Side-chain changes in a minibinder against an Escherichia coli RelE-like toxin

A lone tryptophan lies on a helix within the binding site of the putative RelE-like toxin protein from Escherichia coli. The surrounding site combines strand residues with a helical surface rich in lysine and glutamine. All structures and outcomes described here are computed predictions, and none has been tested experimentally.

Target sequence: MRYQVKFREDALKEWQKLDKAIQQQFAKKLKKCCDNPHIPSAKLRGIKDCYKIKLRASGFRLVYQVIDEQLIIAVVAVGKRERSDVYNLASERMR

Starting sequence of the 88-residue binder: EVTYELAANDSNEPLLLDEAALRRLVRRFGRRARRRLRRVLRRARSRNRRVQLILIDGVLVVLLIQPDPDDPDWVIVEIVFFREDEEQ

Co-folded model of the target and the binder:
């Protein structure tokens, strides 16, 4: 079953600021997630149906929400893991 | 109107490609990949989608970008991959 990718507008802006190599790495992982976005080890606590994609070497993370009813992977936030935690940003954007 | 962007490894700024440059890019790929890539680009043009191309280390990522007509806060992104090394 294949999911469609959507970006929240502000997450797309964050995406577009990334180096192209980082964008390519995330695109590869997102494409893989379209076949099966429910990855238990990547699931976030405290944000409903959200998962993270980590790029270990660069420290960048991407948070997506899975919307099974519509077969959507909704990218909610992209950023570095540092003190401005992308997880907290995603939580705010989700309510 | 469809716009094309190409990012070089040394630059964070995409470059808009004219049709001739796009044809030269497509020719870097093998016959089967070229046919598939041309089909993807033709569909994007007919649907007036924005196209971003990222070519790094022999892997081309094509991002087909369209605002979600039903929800203006969201953007639909389709991701398609092509590899130069699929042939010699």

In the starting model, the binder's fourth strand pairs with a target strand, with backbone hydrogen bonds from binder Val75 and Val77 to target Phe7 and Val5. The binder's second and third strands face the target's helices, where binder Leu63 meets the tryptophan, Trp15. Each trial is made in, and compared with, the best design up to that point, called the reference.

In trial 1, Ile54Asp/Val59Gln/Trp74Val is predicted to weaken binding greatly, and the starting design remains the reference. Originally, binder Ile54 rests against target Lys20 and Gln23, Val59 contacts target Gln24, and Trp74 covers target Lys6, Phe7, Arg8 and Ala74. The variant cannot be placed reliably on the target, so its contacts are unknown. Removing nonpolar surface from three strands at once may be the cause, but no single change can be blamed.

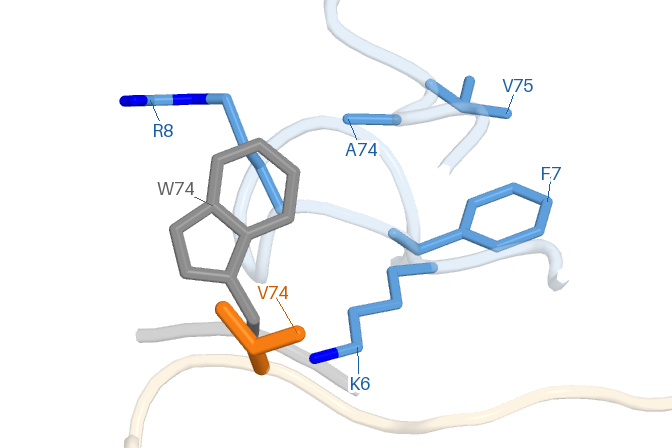
Trp74Val is shown with target Lys6, Phe7, Arg8 and Ala74, with the old side chain gray, the new one orange and target residues blue. In every panel, a dashed line is a polar contact in that particular model; a bond that most other predictions lack is treated as absent in the text.

In trial 2, the Ala7Glu variant has about the same predicted hold on the target and is not kept. Binder Ala7, in the first strand, touches target Lys20. Glutamate preserves that contact and adds a salt bridge, while binder Ser11 and Asn12 gain hydrogen bonds to the same lysine. The cost of stripping water from these polar groups may cancel the benefit of pairing them.

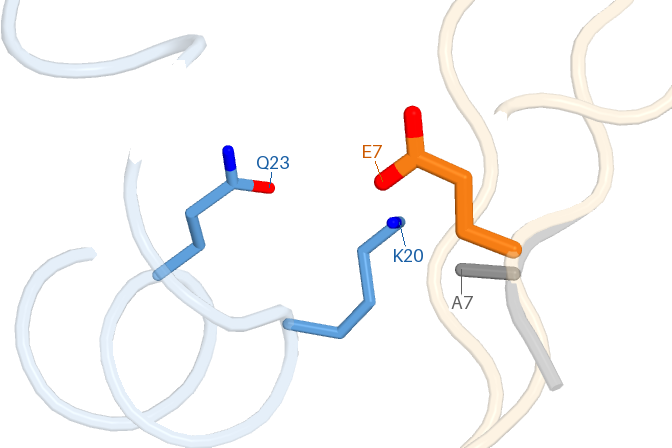
Ala7Glu is shown with target Lys20 and Gln23.

Val59Ser, placed in the reference in trial 3, leaves predicted binding about where it was, so valine stays. This third-strand position loses its side-chain contact with target Gln24 but keeps the hydrogen bond made through its backbone. Binder Arg83 also comes close to the similarly charged target Lys28. The valine side chain appears to contribute little.

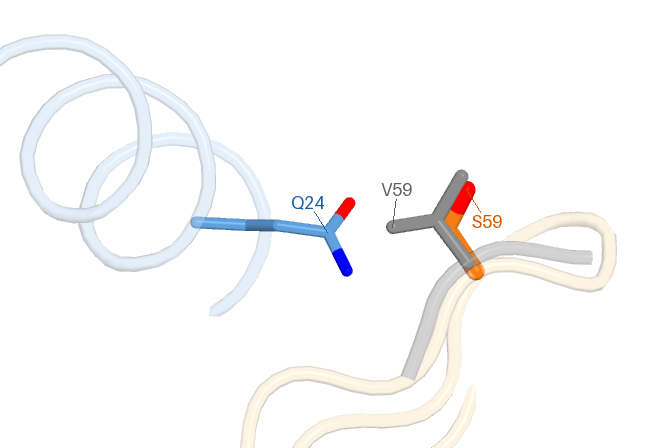
Val59Ser is shown with target Gln24.

In trial 4, Asp73Gly is predicted to strengthen binding and is carried forward. The residue sits in the loop leading into the fourth strand, and both versions make the same main-chain hydrogen bond with target Glu9. The contacts therefore do not explain the gain. One possibility is that removing a carboxylate near Glu9 relieves electrostatic repulsion.

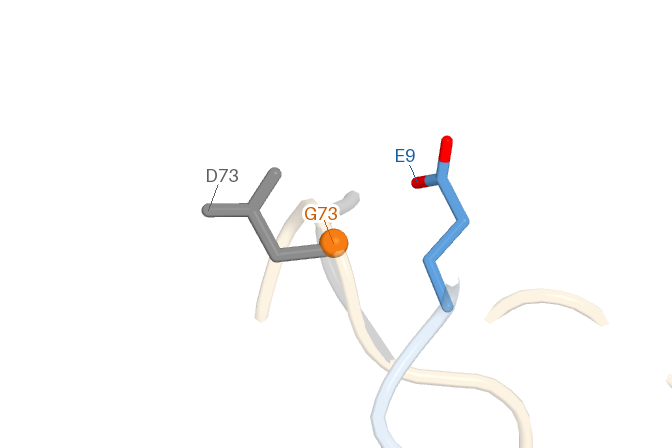
Asp73Gly is shown with target Glu9.

In the Phe81Ile variant of trial 5, the modelled hold on the target is stronger, and this design becomes the reference. The fourth-strand phenylalanine lies against target Ala27, Lys28 and Lys31, whereas isoleucine reaches only the lysines. Binder Ile79 gains contact with target Lys31, and binder Ile54 exchanges its contact with target Gln23 for a backbone hydrogen bond to Gln24. A smaller, beta-branched residue suits a strand and may let the sheet settle better against the helix.

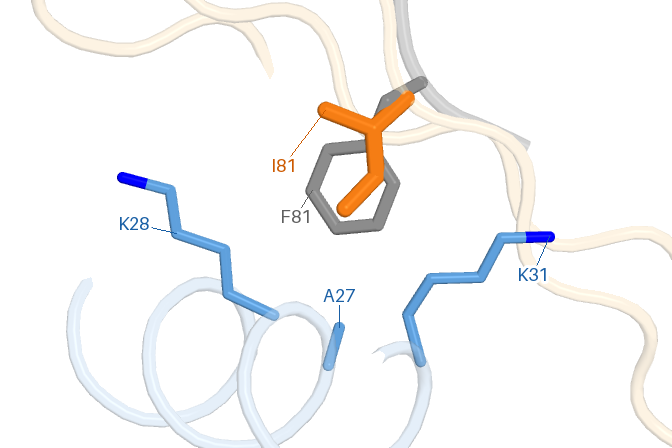
Phe81Ile is shown with target Ala27, Lys28 and Lys31.

Introduced in trial 6, Trp74Asp leaves computed binding essentially unchanged and is set aside. Aspartate still touches target Lys6 and Arg8 but gives up Phe7 and Ala74, forming instead a salt bridge with Lys6 and a hydrogen bond to the backbone of Glu9. Among other shifts, binder Gly73 loses its bond to target Glu9, and binder Glu5 pairs with target Lys20. The new polar interactions seem to offset the lost aromatic surface.

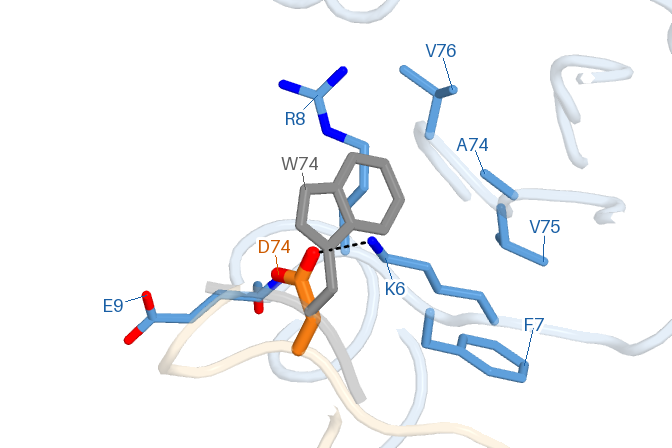
Trp74Asp is shown with target Lys6, Phe7, Arg8, Glu9 and Ala74.

In trial 7, Val59Met is predicted to make no appreciable difference to binding, and the reference stands. Like valine in this background, methionine contacts target Gln24 and Lys28 and hydrogen-bonds to Gln24 through its backbone. Small adjustments elsewhere include a hydrogen bond from binder Asn9 to the backbone of target Ala21. Together with the serine result, this suggests that position 59 tolerates quite different side chains.

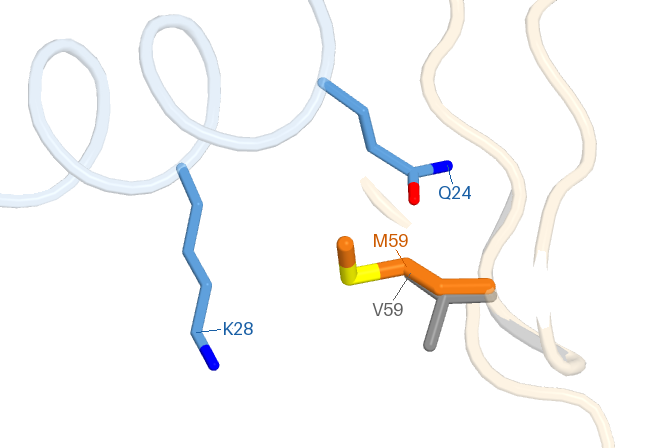
Val59Met is shown with target Gln24 and Lys28.

With Ile54Met/Leu63Phe/Ile81Phe in trial 8, the predicted hold is weaker, and the changes are dropped. Binder Met54 spreads across target Lys20, Gln23 and Gln24 but loses its backbone hydrogen bond. Binder Phe63 presses against target Trp15 and Ala27, which leucine only grazes in the reference, and Phe81 also reaches Ala27. Meanwhile, binder Val59 and Val61 lose side-chain contact with target Gln24. The bulkier residues may prop the sheet away from the helix. Restoring Phe81 reverses an earlier gain, and the effects of the other two changes are not isolated.

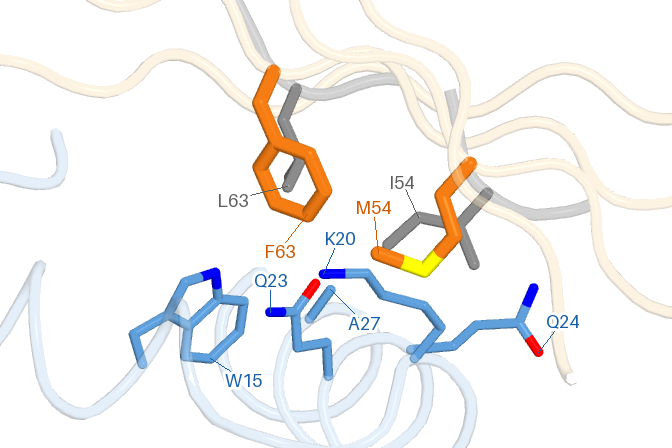
Ile54Met and Leu63Phe are shown with target Trp15, Lys20, Gln23, Gln24 and Ala27.

Gly73Tyr, placed in the reference in trial 9, leaves predicted binding at about the same level and is not adopted. The main-chain bond to target Glu9 persists, and the ring adds no target contact. Because tyrosine does about as well as glycine, the earlier gain here probably reflects removal of aspartate more than any need for a small, flexible residue.

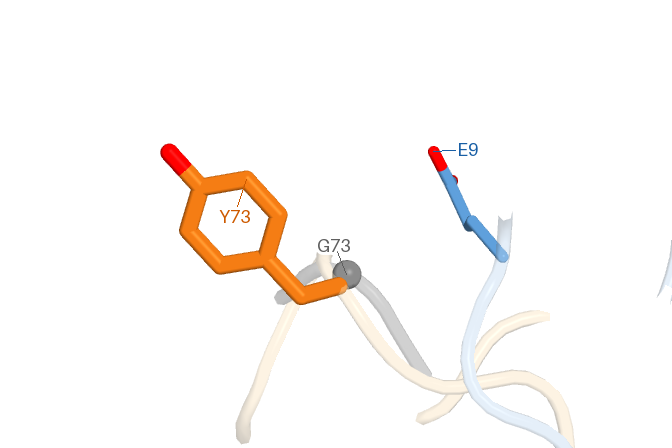
Gly73Tyr is shown with target Glu9.

In trial 10, Ala7Tyr is predicted to strengthen binding and enters the reference. Tyrosine contacts target Lys20 as alanine does, while binder Ile56 loses contact with that lysine. No new partner accounts for the gain, but an aromatic ring can cover more of a lysine's hydrocarbon chain than a methyl group can. Since glutamate brings no benefit here, covering Lys20 may matter more than pairing with its charge.

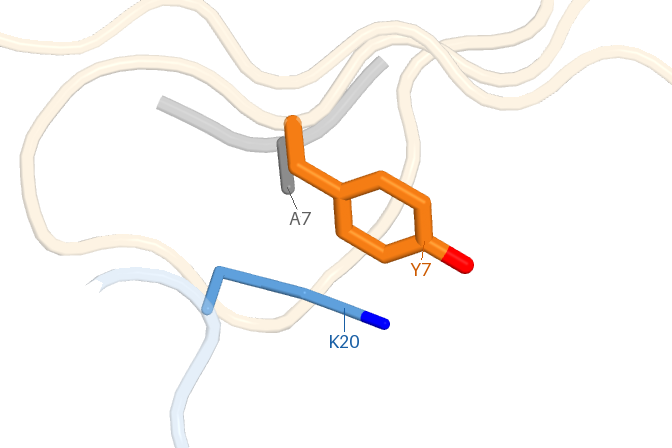
Ala7Tyr is shown with target Lys20.

In trial 11, Gly73Tyr is made in the Tyr7 background, and the modelled hold is about unchanged, so glycine is retained. The backbone bond with target Glu9 again survives. A salt bridge between binder Asp71 and target Lys6 disappears at no evident cost, suggesting that it contributes little.

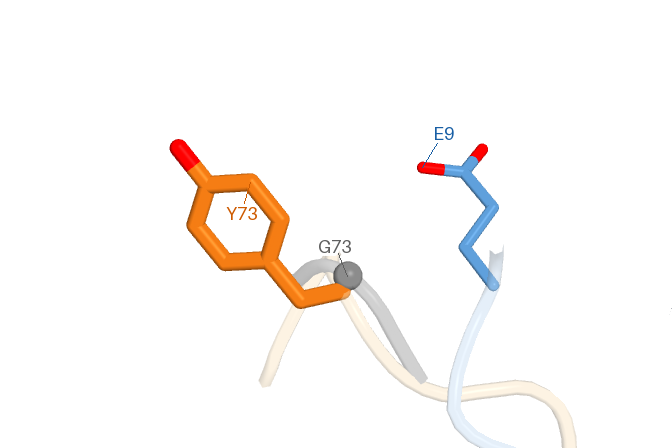
Gly73Tyr is shown beside target Glu9.

Ile76Val, introduced in trial 12, leaves expected binding roughly where it was and is not carried forward. Although one carbon smaller, valine reaches the same target residues, Gln4 and Lys6, from the fourth strand. Elsewhere, binder Leu63 gains contact with target Trp15, while binder Val59 and Asp71 disengage from target Lys28 and Lys6, respectively. Either beta-branched residue appears adequate here.

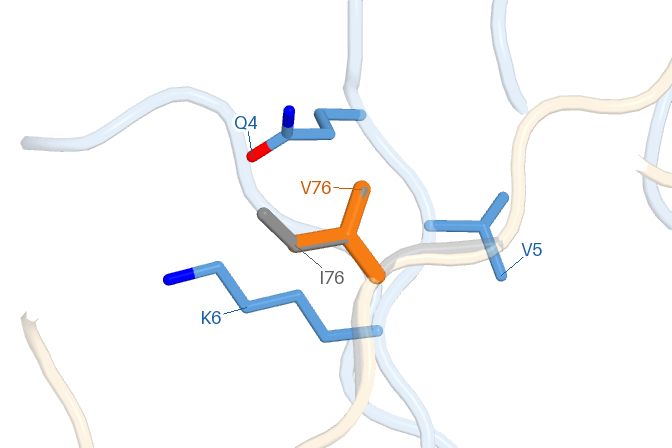
Ile76Val is shown with target Gln4, Val5 and Lys6.

In trial 13, Asp10Asn/Arg47Gly/Val80Asp is predicted to strengthen binding slightly, and all three changes are kept. None of the original residues contacts the target consistently. Afterwards, binder Asp80 in the fourth strand forms a salt bridge with target Lys31, loop residue Asn10 brushes target Ala21, and Gly47 in the binder's second helix still has no stable target contact. Binder Arg83 approaches target Lys28, a potentially repulsive pairing. The salt bridge is a plausible source of the small gain, but the changes are not tested separately.

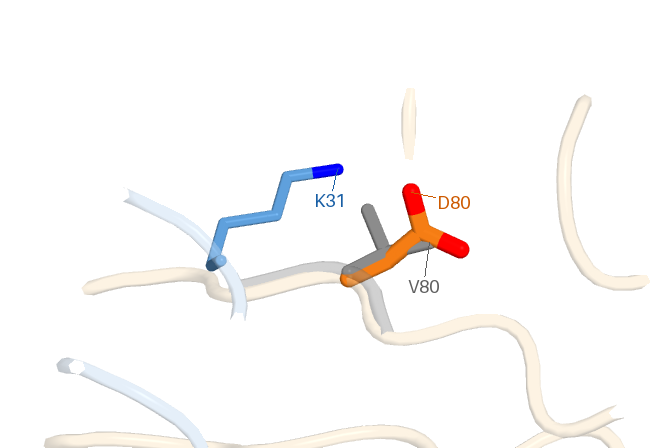
Val80Asp is shown with target Lys31.

In the Trp74Glu variant of trial 14, the computed hold is about the same, and tryptophan stays. Glutamate lies along target Lys6, Phe7, Arg8 and Glu9 and forms a salt bridge with Lys6. Contact with target Ala74 is lost, as is the backbone bond from binder Gly73 to target Glu9. As with aspartate, charge pairing seems able to substitute for the large ring on this basic patch.

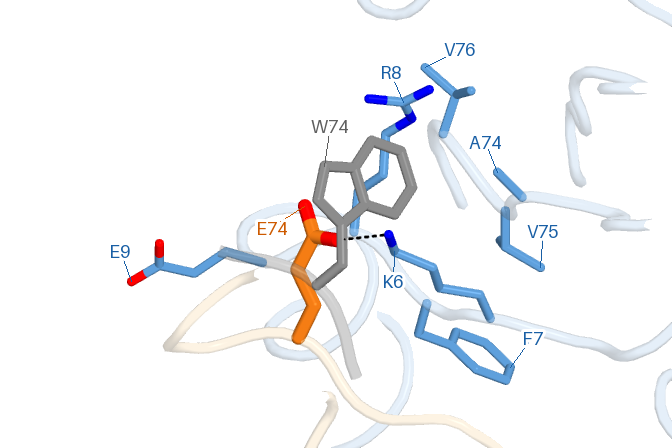
Trp74Glu is shown with target Lys6, Phe7, Arg8, Glu9 and Ala74.

Ser11Gly/Asn12Asp/Leu16Glu, placed in the reference in trial 15, gives a slightly unfavorable shift in predicted binding and is discarded. All three are loop positions. Binder Asn12 hydrogen-bonds to target Asp19 and the backbone of Lys20, whereas aspartate loses these bonds and sets a negative charge beside Asp19. Binder position 11 only skims target Lys20 in either form, and position 16 has no lasting target contact. Repulsion at position 12 is a likely but unisolated cause, perhaps softened by new contacts from binder Asn10 to target Lys20 and Ala21.

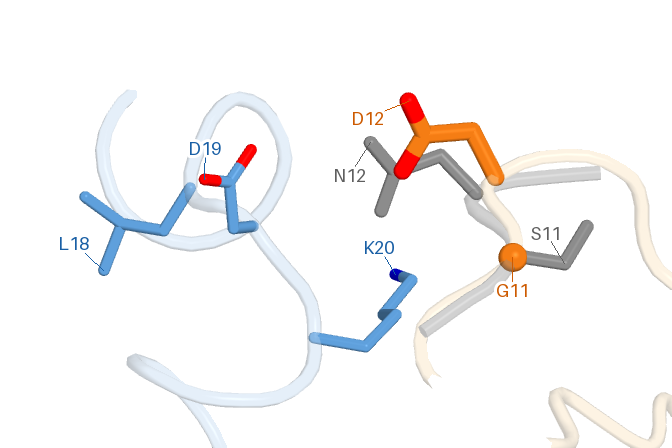
Asn12Asp and Ser11Gly are shown with target Leu18, Asp19 and Lys20.

In trial 16, Val61Asn/Val75Asn/Ile79Tyr is predicted to weaken binding greatly, and the reference is retained. Binder Asn61 keeps contact with target Gln24 but loses Ala27. Binder Asn75 preserves the contacts with target Phe7 and Leu12 and adds a hydrogen bond to Glu9. Binder Tyr79 still meets target Ala27 but no longer nestles against Leu30 and Lys31, and binder Ile54 and Val59 lose their backbone bonds to target Gln24. Polar groups and a bulky ring probably fit these nonpolar surfaces poorly, although each change's share is unknown.

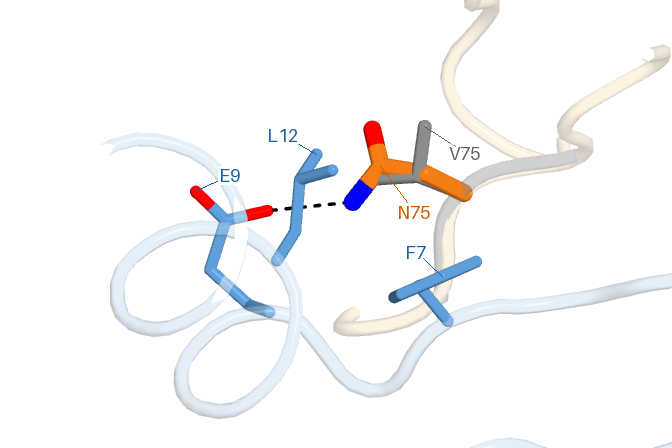
Val75Asn is shown with target Phe7, Glu9 and Leu12.

The best design overall is that of trial 13. It carries Ala7Tyr/Asp10Asn/Arg47Gly/Asp73Gly/Val80Asp/Phe81Ile, has a confidently modelled interface and is predicted to bind far better than the starting design.

Final sequence: EVTYELYANNSNEPLLLDEAALRRLVRRFGRRARRRLRRVLRRARSGNRRVQLILIDGVLVVLLIQPDPDDPGWVIVEIDIFREDEEQ

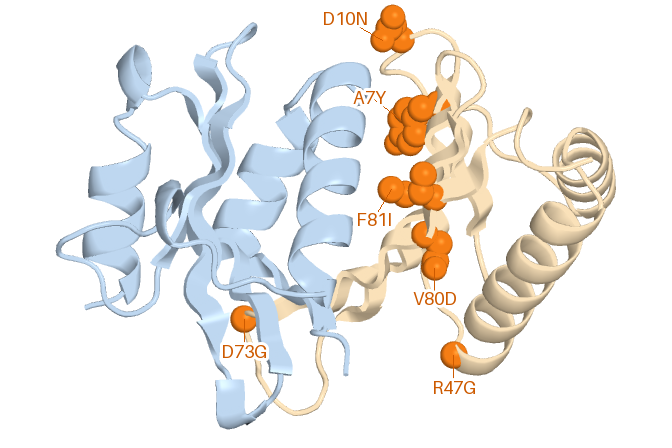
The final complex is shown with the target pale blue, the binder pale orange and the side chains that differ from the start as orange spheres.

The predictions favor a binder whose fourth strand pairs with the target backbone at Val5 and Phe7 and whose sheet presents compact aliphatic side chains to the helices. Binder Val75 and Val77 meet target Leu12 and Phe7, while binder Ile54, Ile56, Val61, Ile79 and Ile81 line the target helix from Lys20 to Lys31. Around this core, the models prefer tyrosine at binder position 7 against target Lys20, isoleucine over phenylalanine at 81, and an uncharged residue at 73 near target Glu9. With less certainty, they favor a neutral hydrogen-bond donor at 12 beside target Asp19 and aspartate at 80 beside target Lys31. Binder position 74 accepts tryptophan or an acidic residue, 76 accepts isoleucine or valine, and 59 accepts valine, serine or methionine.

The predictions argue against placing acidic side chains near target Glu9 or Asp19, making several of the sheet's nonpolar contact residues polar together, or crowding the helix-facing surface with longer and bulkier side chains. An added salt bridge or hydrogen bond does not by itself ensure better predicted binding.